# Substitutions in a minibinder against a Geotrichum candidum glutaredoxin domain-containing protein

Target, the glutaredoxin domain-containing protein: MANQQLRAKIEATIKEFPVVVYSKSYCPYCQRTKALLRSLDVEGLKVFELDTLGDEGKQIQDELYEITGQRTVPNIFIGGKHIGGNSDLQQLESSGKLKDLLKEAGAL

Starting binder: SKEVERLLLEIYRMVMANPELAPRYRPIVLMLMEEYRRILEADGGRDNDVRNFFDDAKAMRDFLEEEEQKVAEANQ

Co-folded model of the target and the binder:
Amino acid sequence: MANQQLRAKIEATIKEFPVVVYSKSYCPYCQRTKALLRSLDVEGLKVFELDTLGDEGKQIQDELYEITGQRTVPNIFIGGKHIGGNSDLQQLESSGKLKDLLKEAGAL
Amino acid sequence: SKEVERLLLEIYRMVMANPELAPRYRPIVLMLMEEYRRILEADGGRDNDVRNFFDDAKAMRDFLEEEEQKVAEANQ
Repeated sequence: MANQQLRAKIEATIKEFPVVVYSKSYCPYCQRTKALLRSLDVEGLKVFELDTLGDEGKQIQDELYEITGQRTVPNIFIGGKHIGGNSDLQQLESSGKLKDLLKEAGAL
Repeated sequence: SKEVERLLLEIYRMVMANPELAPRYRPIVLMLMEEYRRILEADGGRDNDVRNFFDDAKAMRDFLEEEEQKVAEANQ
């Protein structure tokens, strides 16, 4: 049985903050994601460093897999939409779509 | 574990400061991946924590390979 209380908390977080990044502090691609978003002066960026949250961080990562099909970090949400990982975010930037998505989410 | 997380963080920081160190650390990361692969095979792939650490180590390996290629191109 899935952790329905944790799922509800994650879904509320994704809806509440314009940009949510589930991250690990030692992950090089997480650092690239955070660097890009910070370079754009994103408003309402919420970062969870899962490696610092003990068992709860592990449970969050497992539940994100149940919600999205993605096990890996970074796991990125903008405006309540699942973006994917760093490569997906970088592709949005290179195609000129990232700033529009951030504006739509209220992050710019 | 905490010890593996600290090692991965140190590898990241050292290679960001000096990318020429990437070949020095890649064998260590490959050993970690092999360790986790063996655990997953013994457990039938059921341990999510070990699967997640395997993926973390794989991401570090990919990063180190990118840094090694940059250094090799700079030396041409």

All structures and outcomes described here were computed, and none was measured.

## The face of helix 3

The first mutant, R51S/D55R, altered the binder's Arg51 and Asp55, which lay against the target's Arg71 and Thr72, respectively. It was predicted to perform far worse than the starting design, and could not be placed reliably. An arginine at 55 may have been repelled by target Arg71, although the substitutions were not separated.

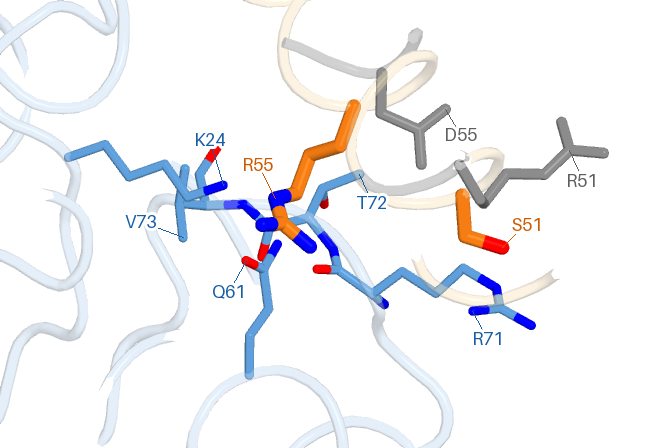
R51S/D55R laid onto the earlier pose near target Arg71 and Thr72, with old side chains gray, new ones orange and target residues blue. Each close-up shows one of several predicted models, with close polar atoms joined by dashes; the text counts only contacts that most of the models share.

N48H/E67K replaced Asn48, which touched target Asp62, and Glu67, which grazed target Arg32. Of the two designs, the better predicted binder was the current lead, still the starting sequence. His48 hydrogen-bonded to target Asp62, but Lys67 found no steady partner and the binder's Glu66 lost target Tyr29. A positive charge near Arg32 was one possible cause.

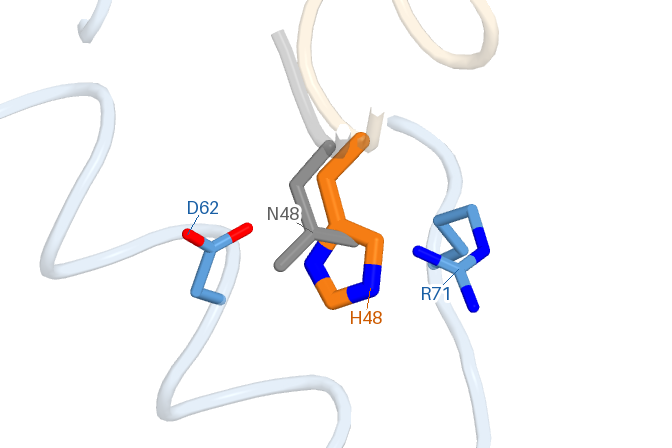
N48H beside target Asp62 and Arg71.

In E5Q/D56Q, both original residues packed against target Tyr26; Asp56 also hydrogen-bonded to it and formed a salt bridge with target Lys24. The modelled grip was far looser, with no dependable pose. Neutral glutamine could not preserve the salt bridge, which may explain part of the loss.

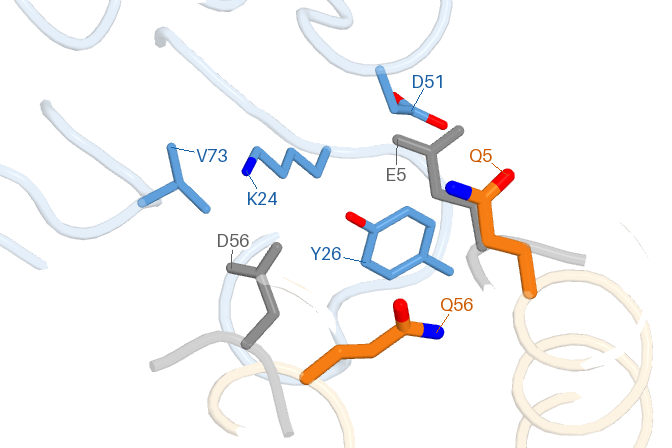
E5Q/D56Q near target Lys24, Tyr26, Asp51 and Val73.

D62S/F63E removed the binder's Asp62 and Phe63, which rested on target Tyr29 and Pro28, respectively. This mutant performed far worse in the prediction, and its placement was uncertain. A carboxylate was probably a poor partner for the nonpolar proline ring, though the serine may have contributed.

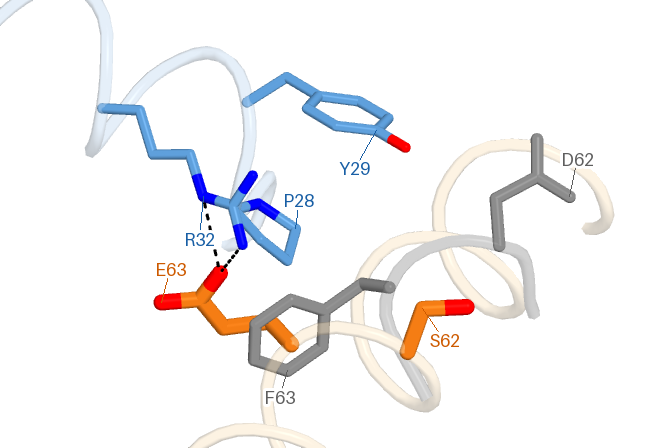
D62S/F63E facing target Pro28, Tyr29 and Arg32.

F63W alone enlarged the aromatic side chain lying on target Pro28. The better computed binder was the mutant, which became the current lead. Trp63 kept Pro28, extended onto target Tyr29 and made a backbone-mediated hydrogen bond with it. The broader indole ring apparently covered this patch more fully.

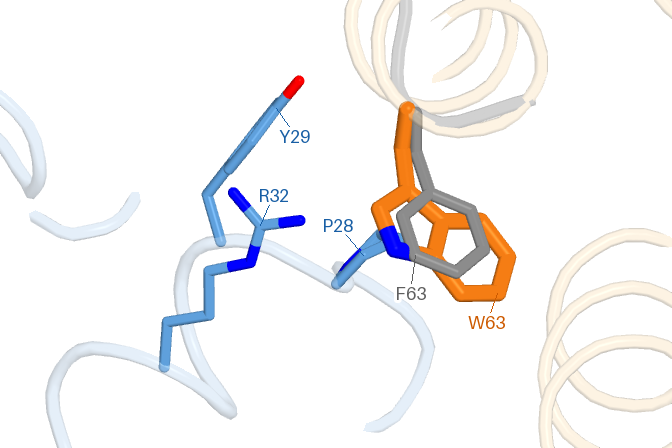
F63W with target Pro28, Tyr29 and Arg32.

## Around the target's Arg71

D43S/N52D changed Asp43 in helix 2, which had no lasting target contact, and Asn52, which packed against target Gln61 and Arg71. The predicted grip tightened, and both substitutions were carried forward. Asp52 retained Gln61 and formed a salt bridge with Arg71, despite the like charge of target Asp62 nearby, while Ser43 remained uninvolved. The binder's Glu67 also paired with target Arg32, and its Arg51 drew back from Arg71. The salt bridge at 52 was a plausible cause, but neither substitution was tested alone.

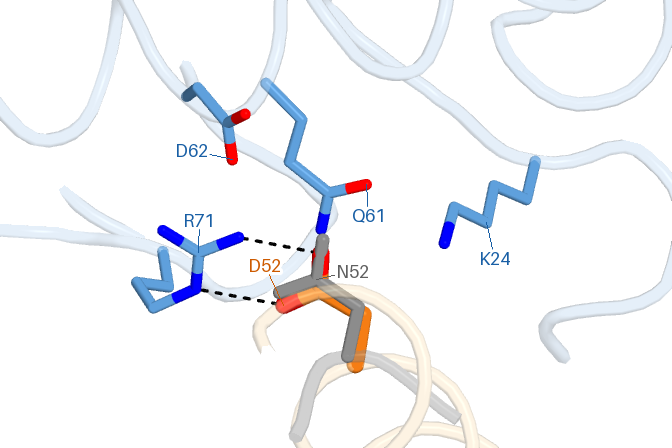
N52D among target Lys24, Gln61, Asp62 and Arg71.

R51Y replaced an arginine that now only brushed target Arg71. The mutant was predicted to perform worse than the current lead. Tyr51 packed on Arg71, but the distant salt bridge between binder Glu67 and target Arg32 disappeared, perhaps because the bulky ring shifted the helix.

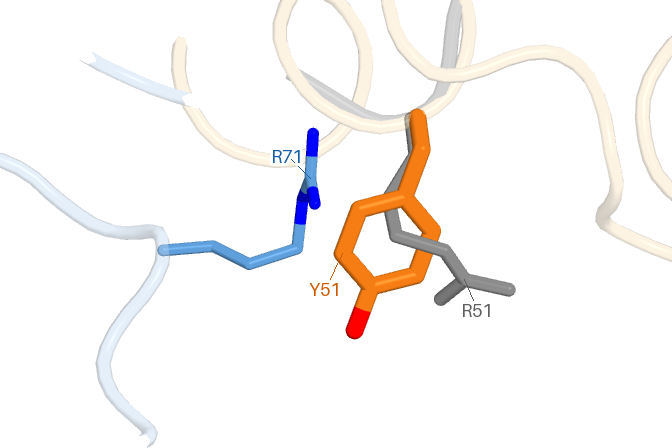
R51Y beside target Arg71.

## Along helix 3, from the target's Arg32 to Gln61

D62P/K70Q altered the binder's Asp62, which touched target Tyr29, and Lys70, which sat near the similarly charged target Arg32. The current lead was by far the better predicted binder, and the mutant had no credible pose. Proline lacks the amide hydrogen needed within a helix, so distortion may have outweighed any relief of repulsion.

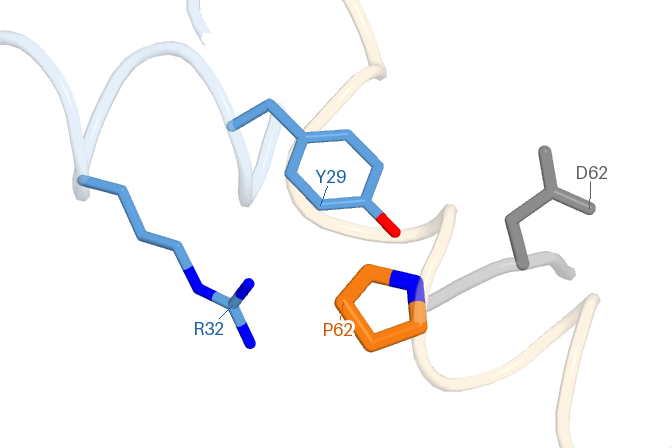
D62P laid onto the earlier pose near target Tyr29 and Arg32.

D56L/A59L placed leucines where Asp56 engaged target Lys24 and Tyr26 and where Ala59 met target Tyr29. The computed grip was much looser, and no arrangement could be trusted. Leucine could supply neither of the polar interactions of Asp56, and the extra bulk at 59 may have crowded Tyr29.

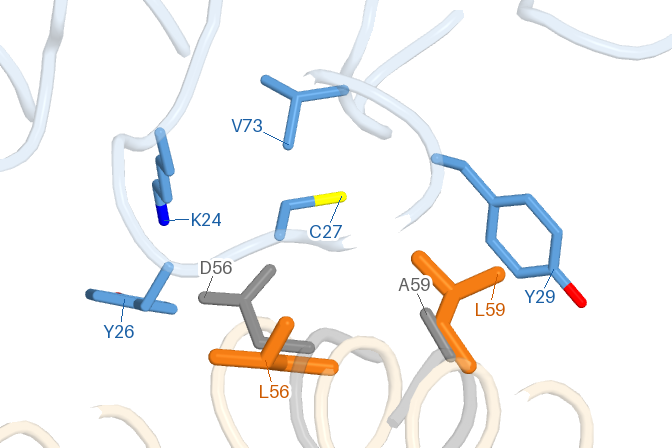
D56L/A59L near target Lys24, Tyr26, Cys27, Tyr29 and Val73.

D55N neutralized the aspartate lying on target Thr72. Its predicted performance was on par with the current lead, which was retained. Asn55 made the same contact, suggesting that a side chain of this size did not need a negative charge.

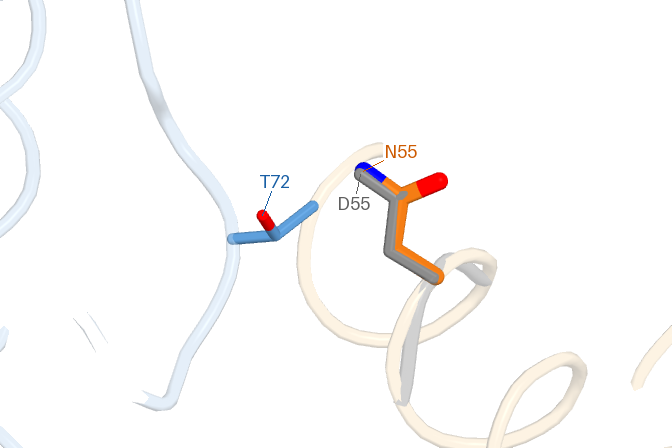
D55N against target Thr72.

D52E lengthened the acid that touched target Gln61 and paired with target Arg71. The better modelled binder, by a wide margin, was the current lead. Glu52 packed against both residues but lost the salt bridge and stayed close to target Asp62. The extra methylene probably misplaced the carboxylate, leaving repulsion without compensation.

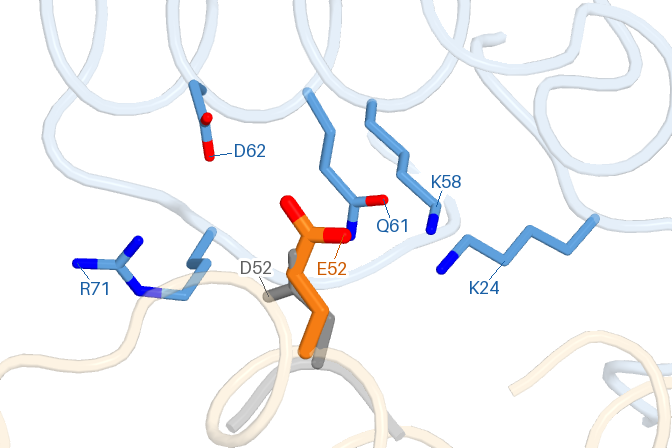
D52E among target Lys24, Lys58, Gln61, Asp62 and Arg71.

## Around the target's Tyr26

L8H substituted a helix 1 leucine that packed against target Tyr26. The predicted grip was far looser than before. His8 still reached Tyr26, but the binder's Asp52 lost target Gln61. A polar imidazole was presumably ill suited to this hydrophobic contact.

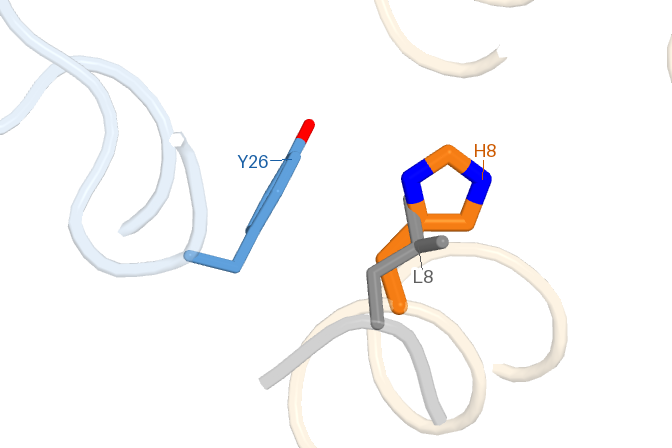
L8H against target Tyr26.

L8A instead shortened the same leucine beside target Tyr26. This mutant performed worse than the current lead in the model. Ala8 maintained the contact, but a methyl group probably covered less of the aromatic ring.

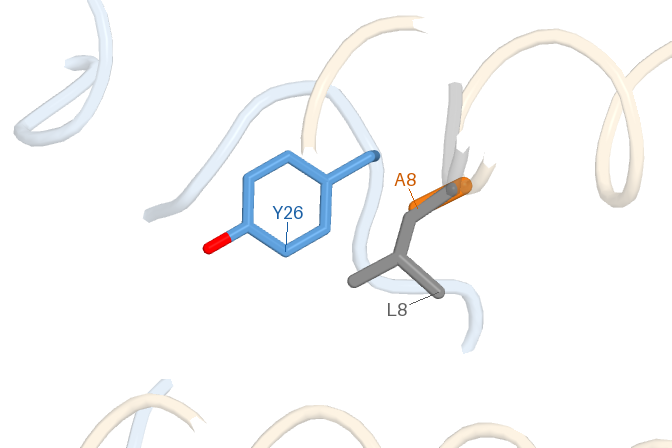
L8A against target Tyr26.

E5D shortened the glutamate that lay on target Tyr26. Of the two, the current lead was predicted to bind far better. Asp5 added a hydrogen bond to Tyr26, and the binder's Tyr12 also reached that ring, but its Met60 lost target Pro28 and its Glu67 no longer paired with target Arg32. Accommodating the shorter side chain may have displaced helix 3.

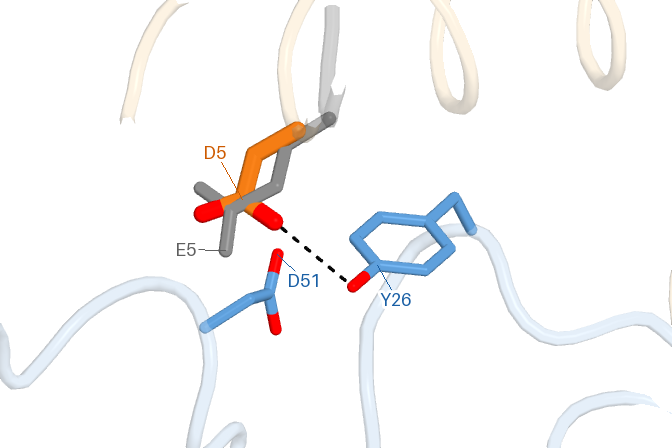
E5D near target Tyr26 and Asp51.

L8M exchanged the leucine on target Tyr26 for methionine. The modelled grip was about the same, and leucine was kept. Met8 packed on the same ring. Together with the histidine and alanine mutants, this suggested a preference for a sizeable nonpolar side chain.

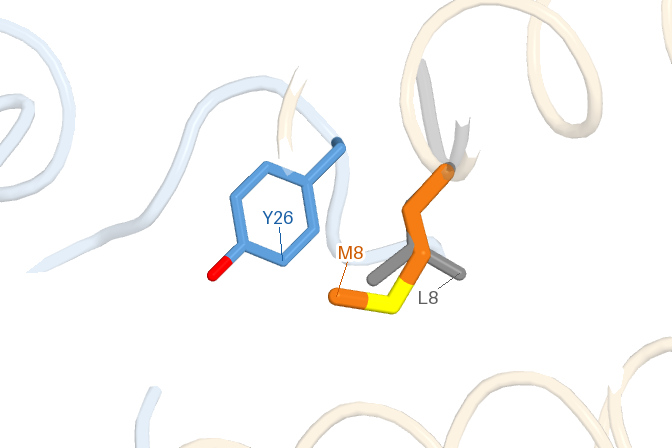
L8M against target Tyr26.

F53M replaced a helix 3 phenylalanine that made only glancing contact with target Tyr26. The mutant was predicted to perform better and became the current lead. Met53 was equally peripheral, and the binder's Asp56 stopped packing against target Lys24 while keeping the salt bridge. The contacts did not explain the gain.

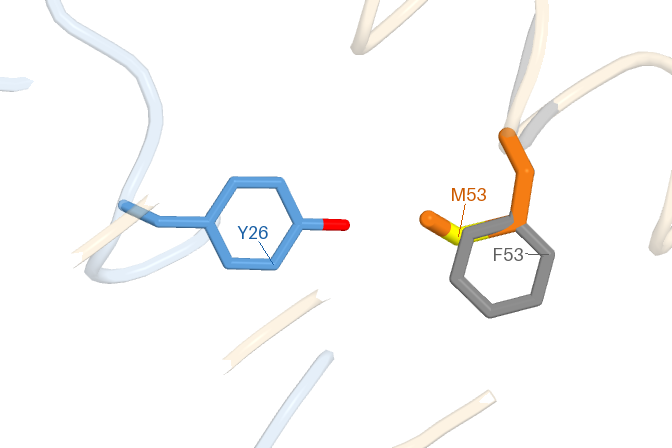
F53M near target Tyr26.

E5K/D62A changed the binder's Glu5, on target Tyr26, and its Asp62, on target Tyr29. The better predicted binder was the current lead. Lys5 still packed on Tyr26 and the binder's Asp56 regained its packing against target Lys24, but Ala62 scarcely reached Tyr29. Either that thinner contact or the charge reversal at 5 could have been responsible.

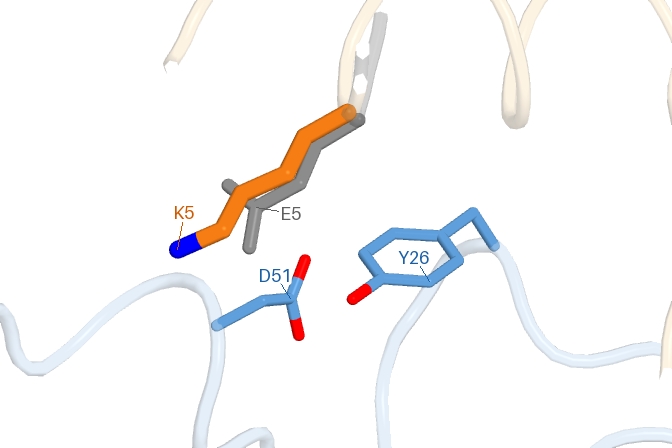
E5K near target Tyr26 and Asp51.

## The interface as a whole

The best design carried D43S/N52D/F53M/F63W. It was predicted to bind far better than the starting design, with a confidently modelled interface.

Final binder: SKEVERLLLEIYRMVMANPELAPRYRPIVLMLMEEYRRILEASGGRDNDVRDMFDDAKAMRDWLEEEEQKVAEANQ

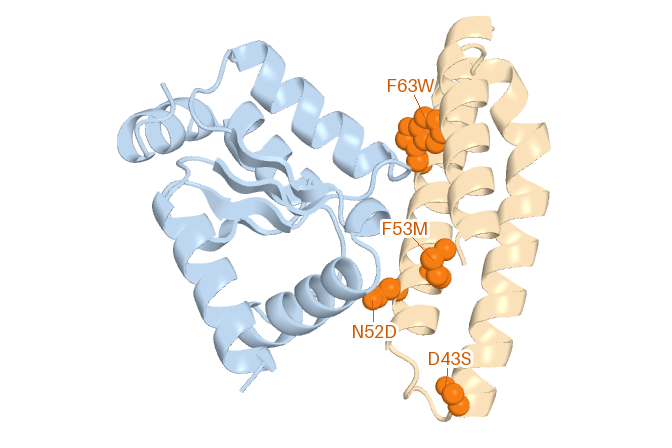
The final complex, with the target pale blue, the binder pale orange and side chains that differ from the start as orange spheres.

The predictions favored nonpolar coverage of the target's Tyr26, Pro28 and Tyr29. Tyr26 was met by binder Glu5, Leu8 and Leu9, with leucine or methionine preferred at 8 and glutamate preferred to aspartate at 5. Pro28 was covered by binder Tyr12, Met60 and Trp63, and Tyr29 by binder Ala59, Asp62, Trp63 and Glu66. Tryptophan was favored over phenylalanine at 63, as was methionine at the peripheral position 53.

Around this patch, the favored design set acids against the target's basic residues: Asp56 against Lys24, Asp52 against Arg71, Asp49 against Lys58, and Glu66 and Glu67 against Arg32. Reach mattered at 52, where glutamate could not stand in for aspartate, whereas 55 accepted aspartate or asparagine.

The predictions disfavored histidine or alanine at binder position 8 and tyrosine at 51. On the weaker evidence of paired substitutions, they also argued against removing Asp56 or Asp62, introducing proline into helix 3, and placing an acid at 63 or a positive charge at 55 or 67. A new hydrogen bond or packing contact did not ensure better predicted binding when established interactions were lost with it.